# Single swaps in a nanobody against a putative PIN-family toxin

The target was a putative toxin component of a toxin-antitoxin system, a PIN-family protein from unclassified Elusimicrobiota, possibly represented here by one domain. The site was largely helical, with an adjoining loop.

Target sequence: MVRVVLDTNVFISMLLKSRNCLKIRETFLNNLFEVIISPNLMREFLLTVRKEKFKDIFSRREIENLIELINTDMALIIPEEKISICRDSADNIILECAAAGKADFIVTGDNDLLALKSFRKIRIITPINFLKIL

Starting nanobody, 115 residues: QVQLQESGGGLVQPGGSLRLSCAASGSIFDVDMLGWYRQPPGKQREWVATIFSSGSTSYADSVKGRFAISRDNAKNTVYLQMNDLKPEDTAVYYCNALDVRSFSWGQGTQVTVSS

Co-folded model of the target and the binder:
Amino acid sequence: MVRVVLDTNVFISMLLKSRNCLKIRETFLNNLFEVIISPNLMREFLLTVRKEKFKDIFSRREIENLIELINTDMALIIPEEKISICRDSADNIILECAAAGKADFIVTGDNDLLALKSFRKIRIITPINFLKIL
Amino acid sequence: QVQLQESGGGLVQPGGSLRLSCAASGSIFDVDMLGWYRQPPGKQREWVATIFSSGSTSYADSVKGRFAISRDNAKNTVYLQMNDLKPEDTAVYYCNALDVRSFSWGQGTQVTVSS
Repeated sequence: MVRVVLDTNVFISMLLKSRNCLKIRETFLNNLFEVIISPNLMREFLLTVRKEKFKDIFSRREIENLIELINTDMALIIPEEKISICRDSADNIILECAAAGKADFIVTGDNDLLALKSFRKIRIITPINFLKIL
Repeated sequence: QVQLQESGGGLVQPGGSLRLSCAASGSIFDVDMLGWYRQPPGKQREWVATIFSSGSTSYADSVKGRFAISRDNAKNTVYLQMNDLKPEDTAVYYCNALDVRSFSWGQGTQVTVSS
């Protein structure tokens, strides 16, 4: 089974039902790939969805439902290695989760991560390019 | 950062009950999520139950109807009431706390369900 780390923006796009992420959501719900998550990555999600720009977009119940989906359907990985090759700590958290979880892909729109192209044989690709391999 | 200490584990027969406690070093009132995870022998840590700051609760399918998570803010304590225990519930149980500032784990408490 293909193992994937999704960045926080991909999670948010699934909640907003973005056209680019609807197929990823459908494919995940049909168990065609496994999503890996870490405690720090879940914390980054909570920080992001609580920002002022999202306060009127996400109901409390919608956020709780997504967290329930994460808890029930995603693989929890607890990284032990610290990685600090990116300036942004949020990007390093993604790399830590992916390395510890032995991910095949990191799916992100973040140009700083995409510029790496890969990390320890983990391929870093956009949501659009990930759709092409599903 | 909240420090967490689990207690209340032990050996119990199938069908029995245990109540786990998780004492926090500080206030849990404004913690976004409090939860319980467990690690069965030779397996990865798995989610058991969550209680949100809203009071809403959520449970893994394997424990629904048998386990109940609750909290007592005055005592800064989270509880897991475990009923109708089965051998499959044997694990080290960890509580956790998540808010925007930190993610904390306890040290764990062993639950063994055996005849």

Residues were numbered sequentially along each chain, without an antibody numbering scheme. The target's helices presented nonpolar P39, M42, L46, L47, I63 and I67, basic R43, R50 and R60, acidic E64 and E68, and polar N71 and T72. Its loop supplied L76, I77 and I78. The nanobody met this surface with all three complementarity-determining regions (CDRs) and part of its framework.

All structures and outcomes described here were computed, and none was measured. Each variant made one swap in the nanobody and was compared with the running best, initially the starting design.

## S54Y

When S54Y was introduced into CDR2, predicted binding was weakened. The serine had hydrogen-bonded to target E64, whereas the tyrosine lay against E64 and R60 without that bond. Nanobody W47 and S58 also lost their packing with target T72 and E68, suggesting that the bulky ring disturbed the surrounding fit.

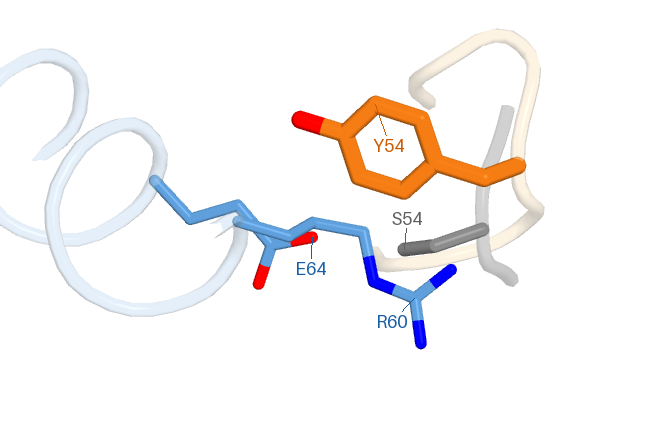
Swap S54Y beside target R60 and E64, with the old side chain in gray, the new one in orange and target residues in blue. In every panel, a dashed line is a polar contact in that particular model; the discussion ignores those that don't recur across predictions.

## S54G

Once S54G was made, the modelled interaction was undermined, and the nanobody could not be placed reliably. Glycine removed the hydroxyl that had bonded to target E64. Since both a larger and a smaller residue had fared worse, that hydrogen bond probably mattered.

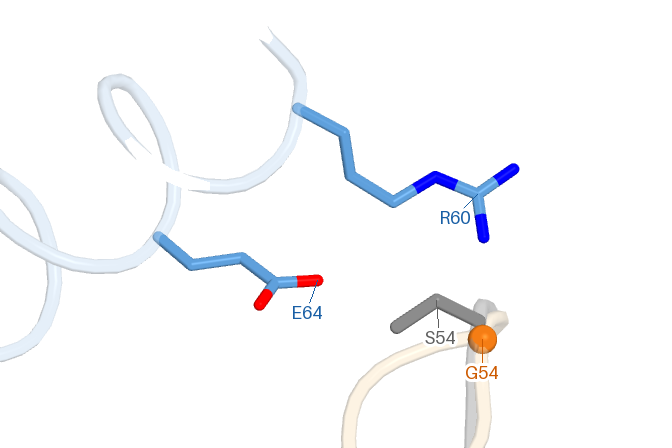
Swap S54G with target R60 and E64.

## T50E

The predicted interface for T50E, in CDR2, was about equal to that of the running best. Threonine had only grazed target N71. Glutamate hydrogen-bonded to it but brought a negative charge close to target E68, and repulsion may have offset both this bond and small packing gains elsewhere. The swap was not kept.

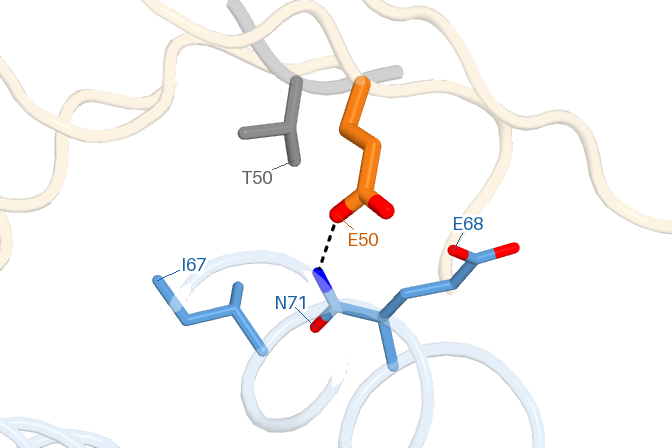
Swap T50E with target I67, E68 and N71.

## F52T

With F52T in CDR2, predicted binding declined and no dependable pose emerged. The phenylalanine had rested on target E64 and I67, a surface that the much smaller threonine probably could not cover.

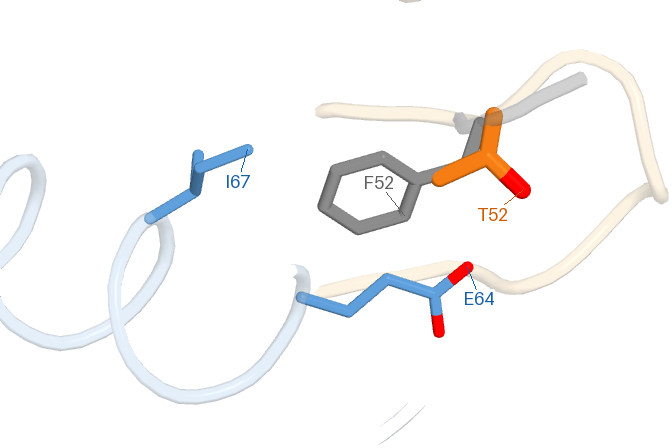
Swap F52T, laid onto the earlier design's pose, with target E64 and I67.

## S58N

After S58N was made in CDR2, the computed interaction was essentially preserved. Serine had both touched and hydrogen-bonded to target E68, while asparagine only packed against it. The bond therefore seemed dispensable, although the running best remained unchanged.

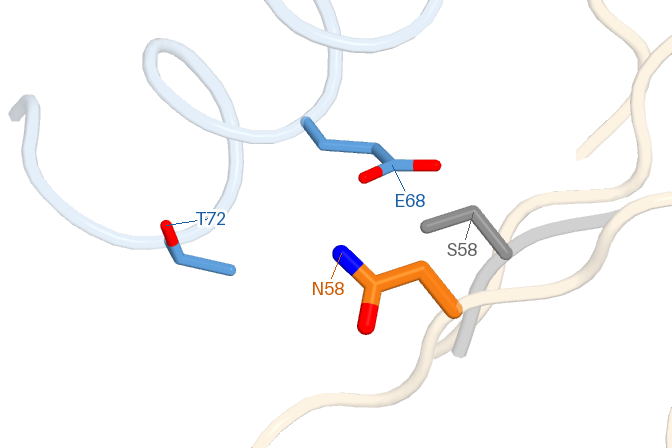
Swap S58N with target E68 and T72.

## F52H

The modelled interface for F52H was far worse than that of the running best, again with an uncertain pose. Histidine retained a ring but was smaller and more polar. Together with the threonine result, this suggested that the surface at target E64 and I67 needed a large hydrophobic partner.

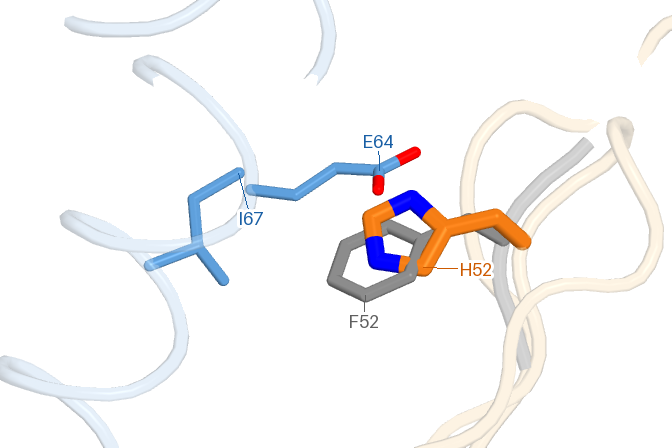
Swap F52H, laid onto the earlier design's pose, with target E64 and I67.

## S56G

When S56G was introduced into CDR2, expected binding fell. Serine had merely brushed target E64, and glycine made no consistent contact. So small a change in contact hardly explained the result, though glycine may have loosened the loop.

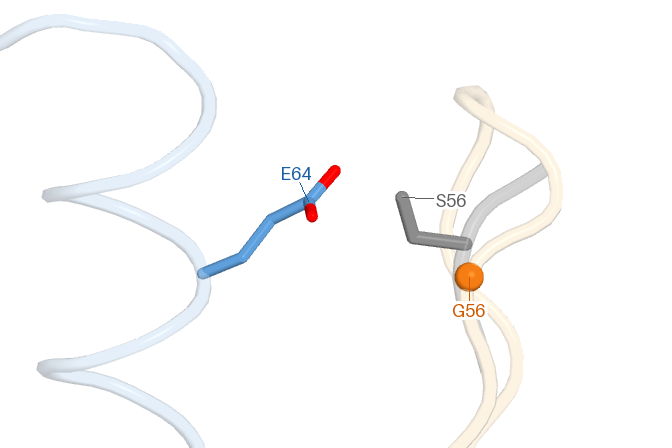
Swap S56G with target E64.

## D32L

Once D32L was made in CDR1, the predicted interaction stayed much the same. A salt bridge to target R50 gave way to leucine packing on that residue. Arginine offers a hydrocarbon stem as well as a charged tip, so the two contacts may have been comparable. Aspartate was retained.

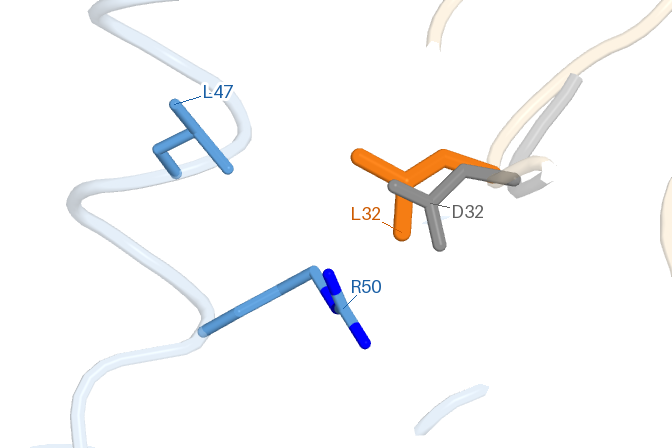
Swap D32L with target L47 and R50.

## S58P

The computed interface for S58P was better than that of the running best, and the swap was carried forward. Proline gave up the hydrogen bond to target E68 but still packed against it, while framework W105 gained contacts with target P39 and L76. The rigid ring may have held CDR2 in a suitable shape.

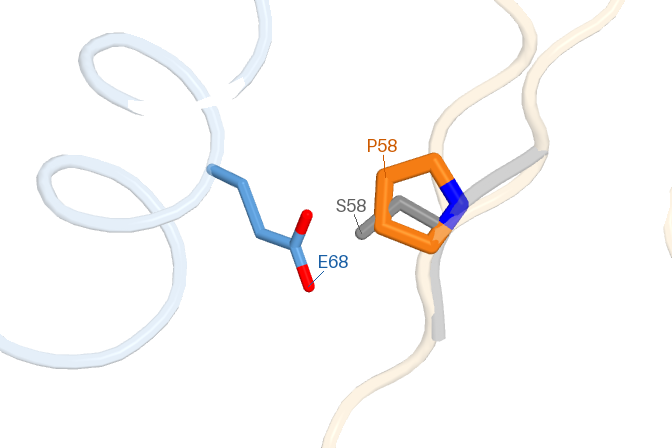
Swap S58P with target E68.

## P58L

When P58L replaced the new proline, predicted binding dropped sharply and the pose became unreliable. Hydrophobicity alone was therefore unlikely to explain proline's benefit. The space beside target E68, which had accepted serine, asparagine and proline, perhaps could not accommodate leucine's bulkier nonpolar branch.

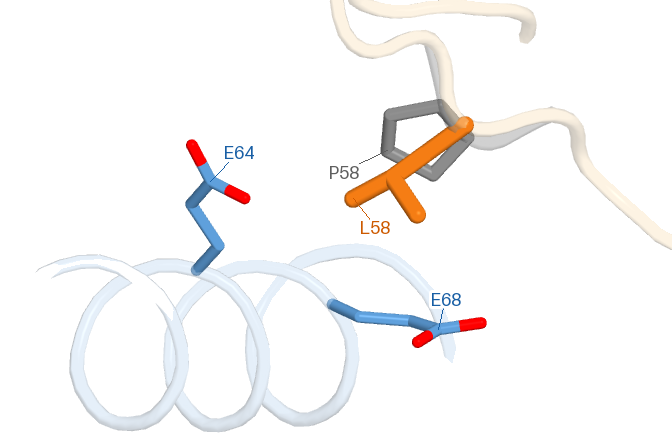
Swap P58L with target E64 and E68.

## V31P

Once V31P was made in CDR1, the modelled interaction was strengthened, giving a new running best. Neither residue touched the target consistently, and nanobody W105 lost its contact with target P39. The contacts thus left the gain unexplained, although stiffening of the loop was one possibility.

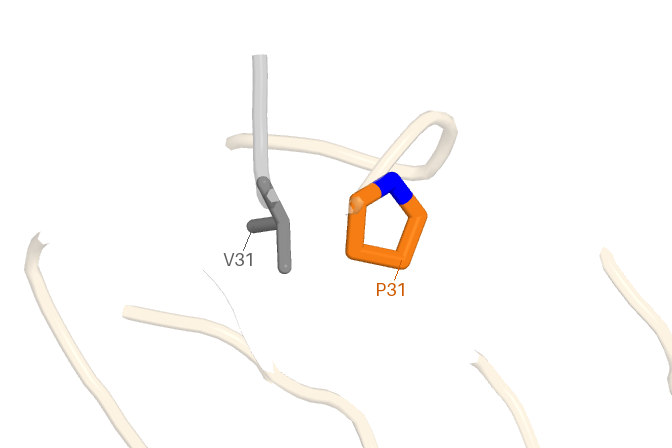
Swap V31P, with no target residue close enough to be drawn.

## P58S

The predicted interface for the reversion P58S was poorer than that of the running best. Serine recovered its hydrogen bond to target E68 and kept the packing. Proline thus remained preferable with P31 present, supporting the inference that shape counted for more here than the bond.

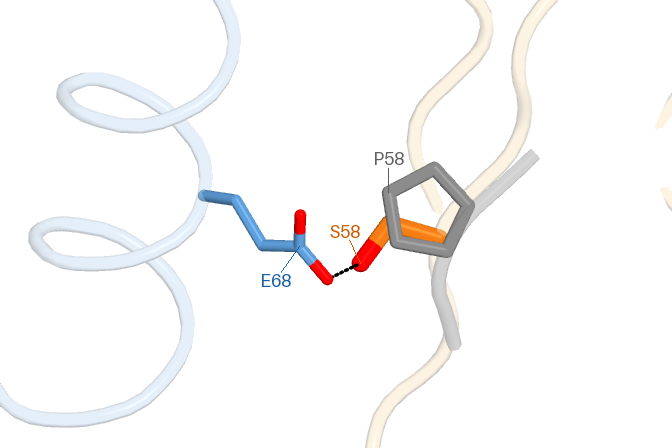
Swap P58S with target E68.

## D99F

With D99F in CDR3, computed binding was greatly weakened. Aspartate had scarcely reached target R43, whereas phenylalanine packed on L46 and I67. Nanobody W105 regained target P39, but Y37 lost a hydrogen bond to target N71, and V100 and F103 lost packing with target R50 and M42. The ring's new contacts apparently came at the expense of the wider fit.

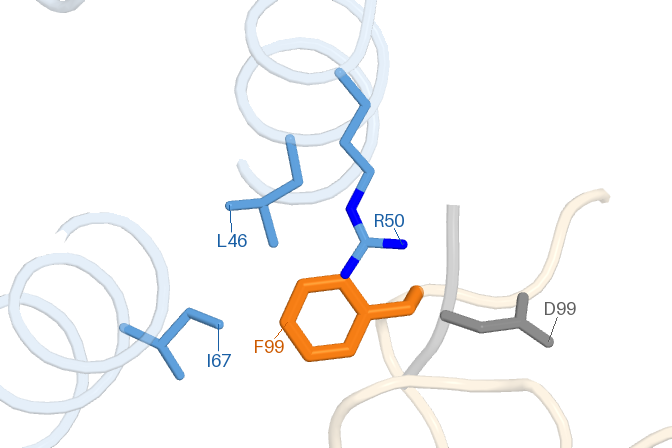
Swap D99F with target L46, R50 and I67.

## R101S

After R101S was made in CDR3, the expected interaction was undermined. Arginine had only lightly touched target R43 in the running best, and serine made a backbone hydrogen bond to it. However, nanobody L98 and W105 lost packing with target M42 and I78, which may have outweighed that bond.

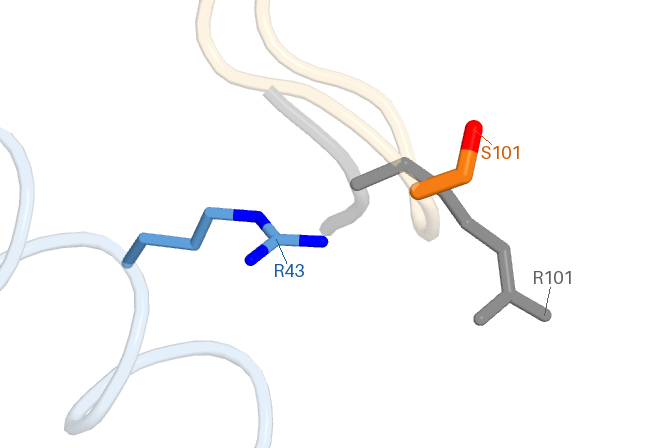
Swap R101S with target R43.

## D99S

The modelled interface for D99S was worse than that of the running best. Serine just skimmed target R43 and L46, and nanobody V100 gained packing on L46, so the contacts offered no clear cause. Bulk could not be the whole problem at this position, and aspartate may have supported the loop's shape or complemented the nearby arginines.

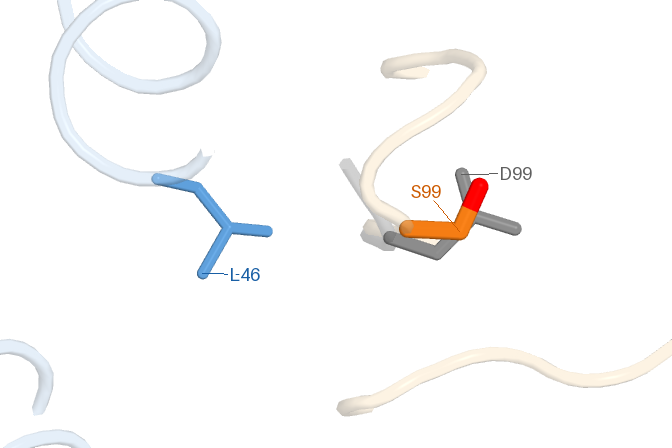
Swap D99S with target L46.

## F103V

When F103V was introduced into CDR3, predicted binding was reduced. Phenylalanine had covered target P39 and M42, while valine touched P39, N40 and R43 but missed M42. Although nanobody W105 regained P39, Y37 and T50 lost hydrogen bonds to target N71, and V100 lost packing with R50. The large ring probably helped to seat the whole nanobody.

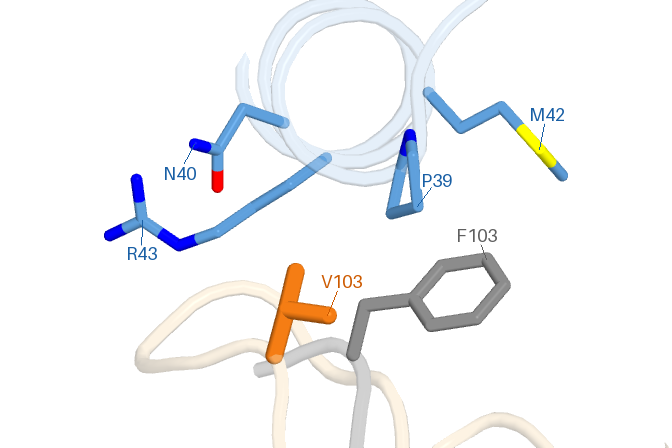
Swap F103V with target P39, N40, M42 and R43.

## M33Q

Once M33Q was made in CDR1, the computed interaction improved, and the variant became the running best. Glutamine kept methionine's packing on target I67 and added a hydrogen bond to N71, plausibly suiting this border between nonpolar and polar surface. Nanobody S54 gained a backbone bond to target E64 and V100 gained packing on L46, while F103 and W105 lost contact with target M42 and I78.

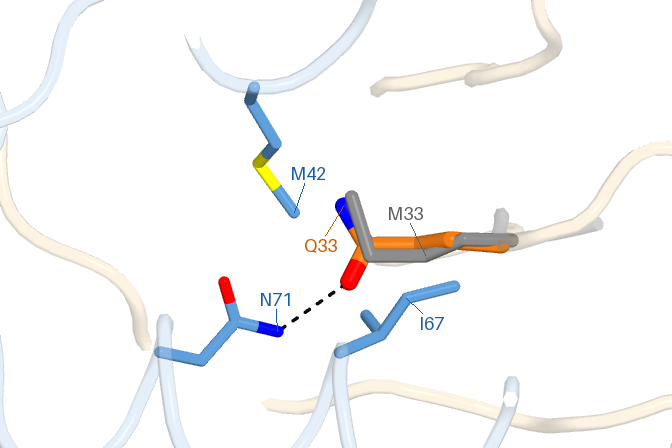
Swap M33Q with target M42, I67 and N71.

## D99Y

The predicted interface for D99Y was much worse than that of the running best. Like aspartate, tyrosine made only marginal contact with target R43. Nanobody W105 regained target I78, but D30 lost a salt bridge to target R60, and the recent gains at S54 and V100 disappeared. As with the other replacements here, an indirect effect of losing aspartate seemed plausible, perhaps compounded by ring bulk.

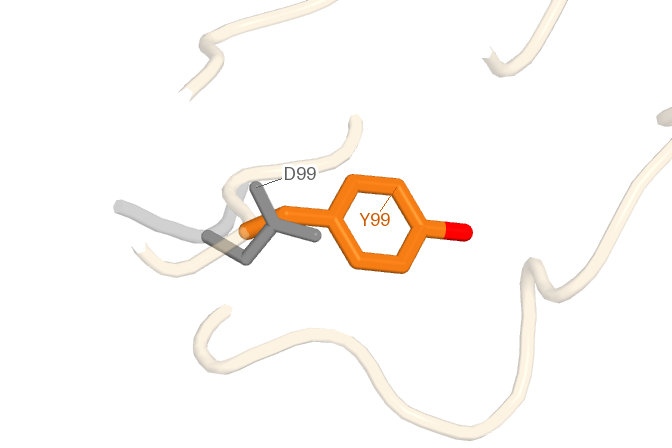
Swap D99Y, with no target residue close enough to be drawn.

## The resulting design

The best design overall combined V31P, M33Q and S58P. Its predicted binding was far better than that of the start, and its interface was modelled with confidence.

Final sequence: QVQLQESGGGLVQPGGSLRLSCAASGSIFDPDQLGWYRQPPGKQREWVATIFSSGSTPYADSVKGRFAISRDNAKNTVYLQMNDLKPEDTAVYYCNALDVRSFSWGQGTQVTVSS

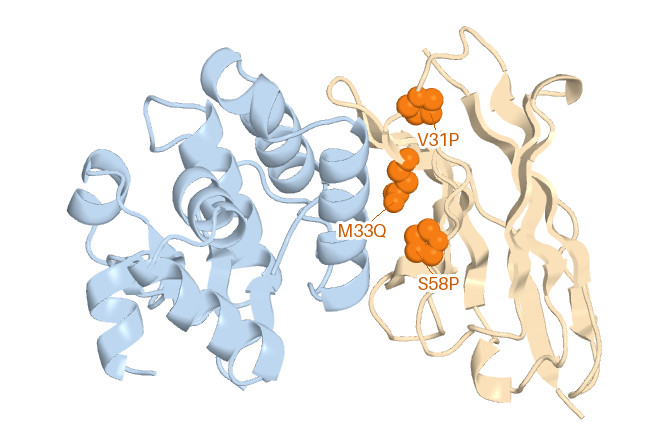
The final complex, with the target in pale blue, the nanobody in pale orange and side chains that differ from the start as orange spheres.

## What the target wanted from a binder

The predictions favored large hydrophobic rings at nanobody F52, against target E64 and I67, and at F103, against target P39. Further packing came from nanobody L98 and V100 around target M42, L46, L47 and R50, and from framework Y37, R45, W47 and W105 across target N71, T72, L76 and I78, although none of these nanobody positions was varied.

The favored polar contacts were a small hydroxyl at nanobody position 54 for target E64 and a glutamine at 33, which joined Y37 and T50 in bonding to target N71. Nanobody D30 and S53 engaged target R60, while position 32 met target R50 about equally well with aspartate or leucine. Proline was preferred at 31 and 58, possibly for its rigidity.

The predictions argued against smaller or more polar residues at 52, valine at 103, leucine at 58, tyrosine at 54, and glycine at 54 or 56. They also favored keeping R101 and especially D99, where aromatic rings were most costly, even though neither side chain made much direct contact with the target.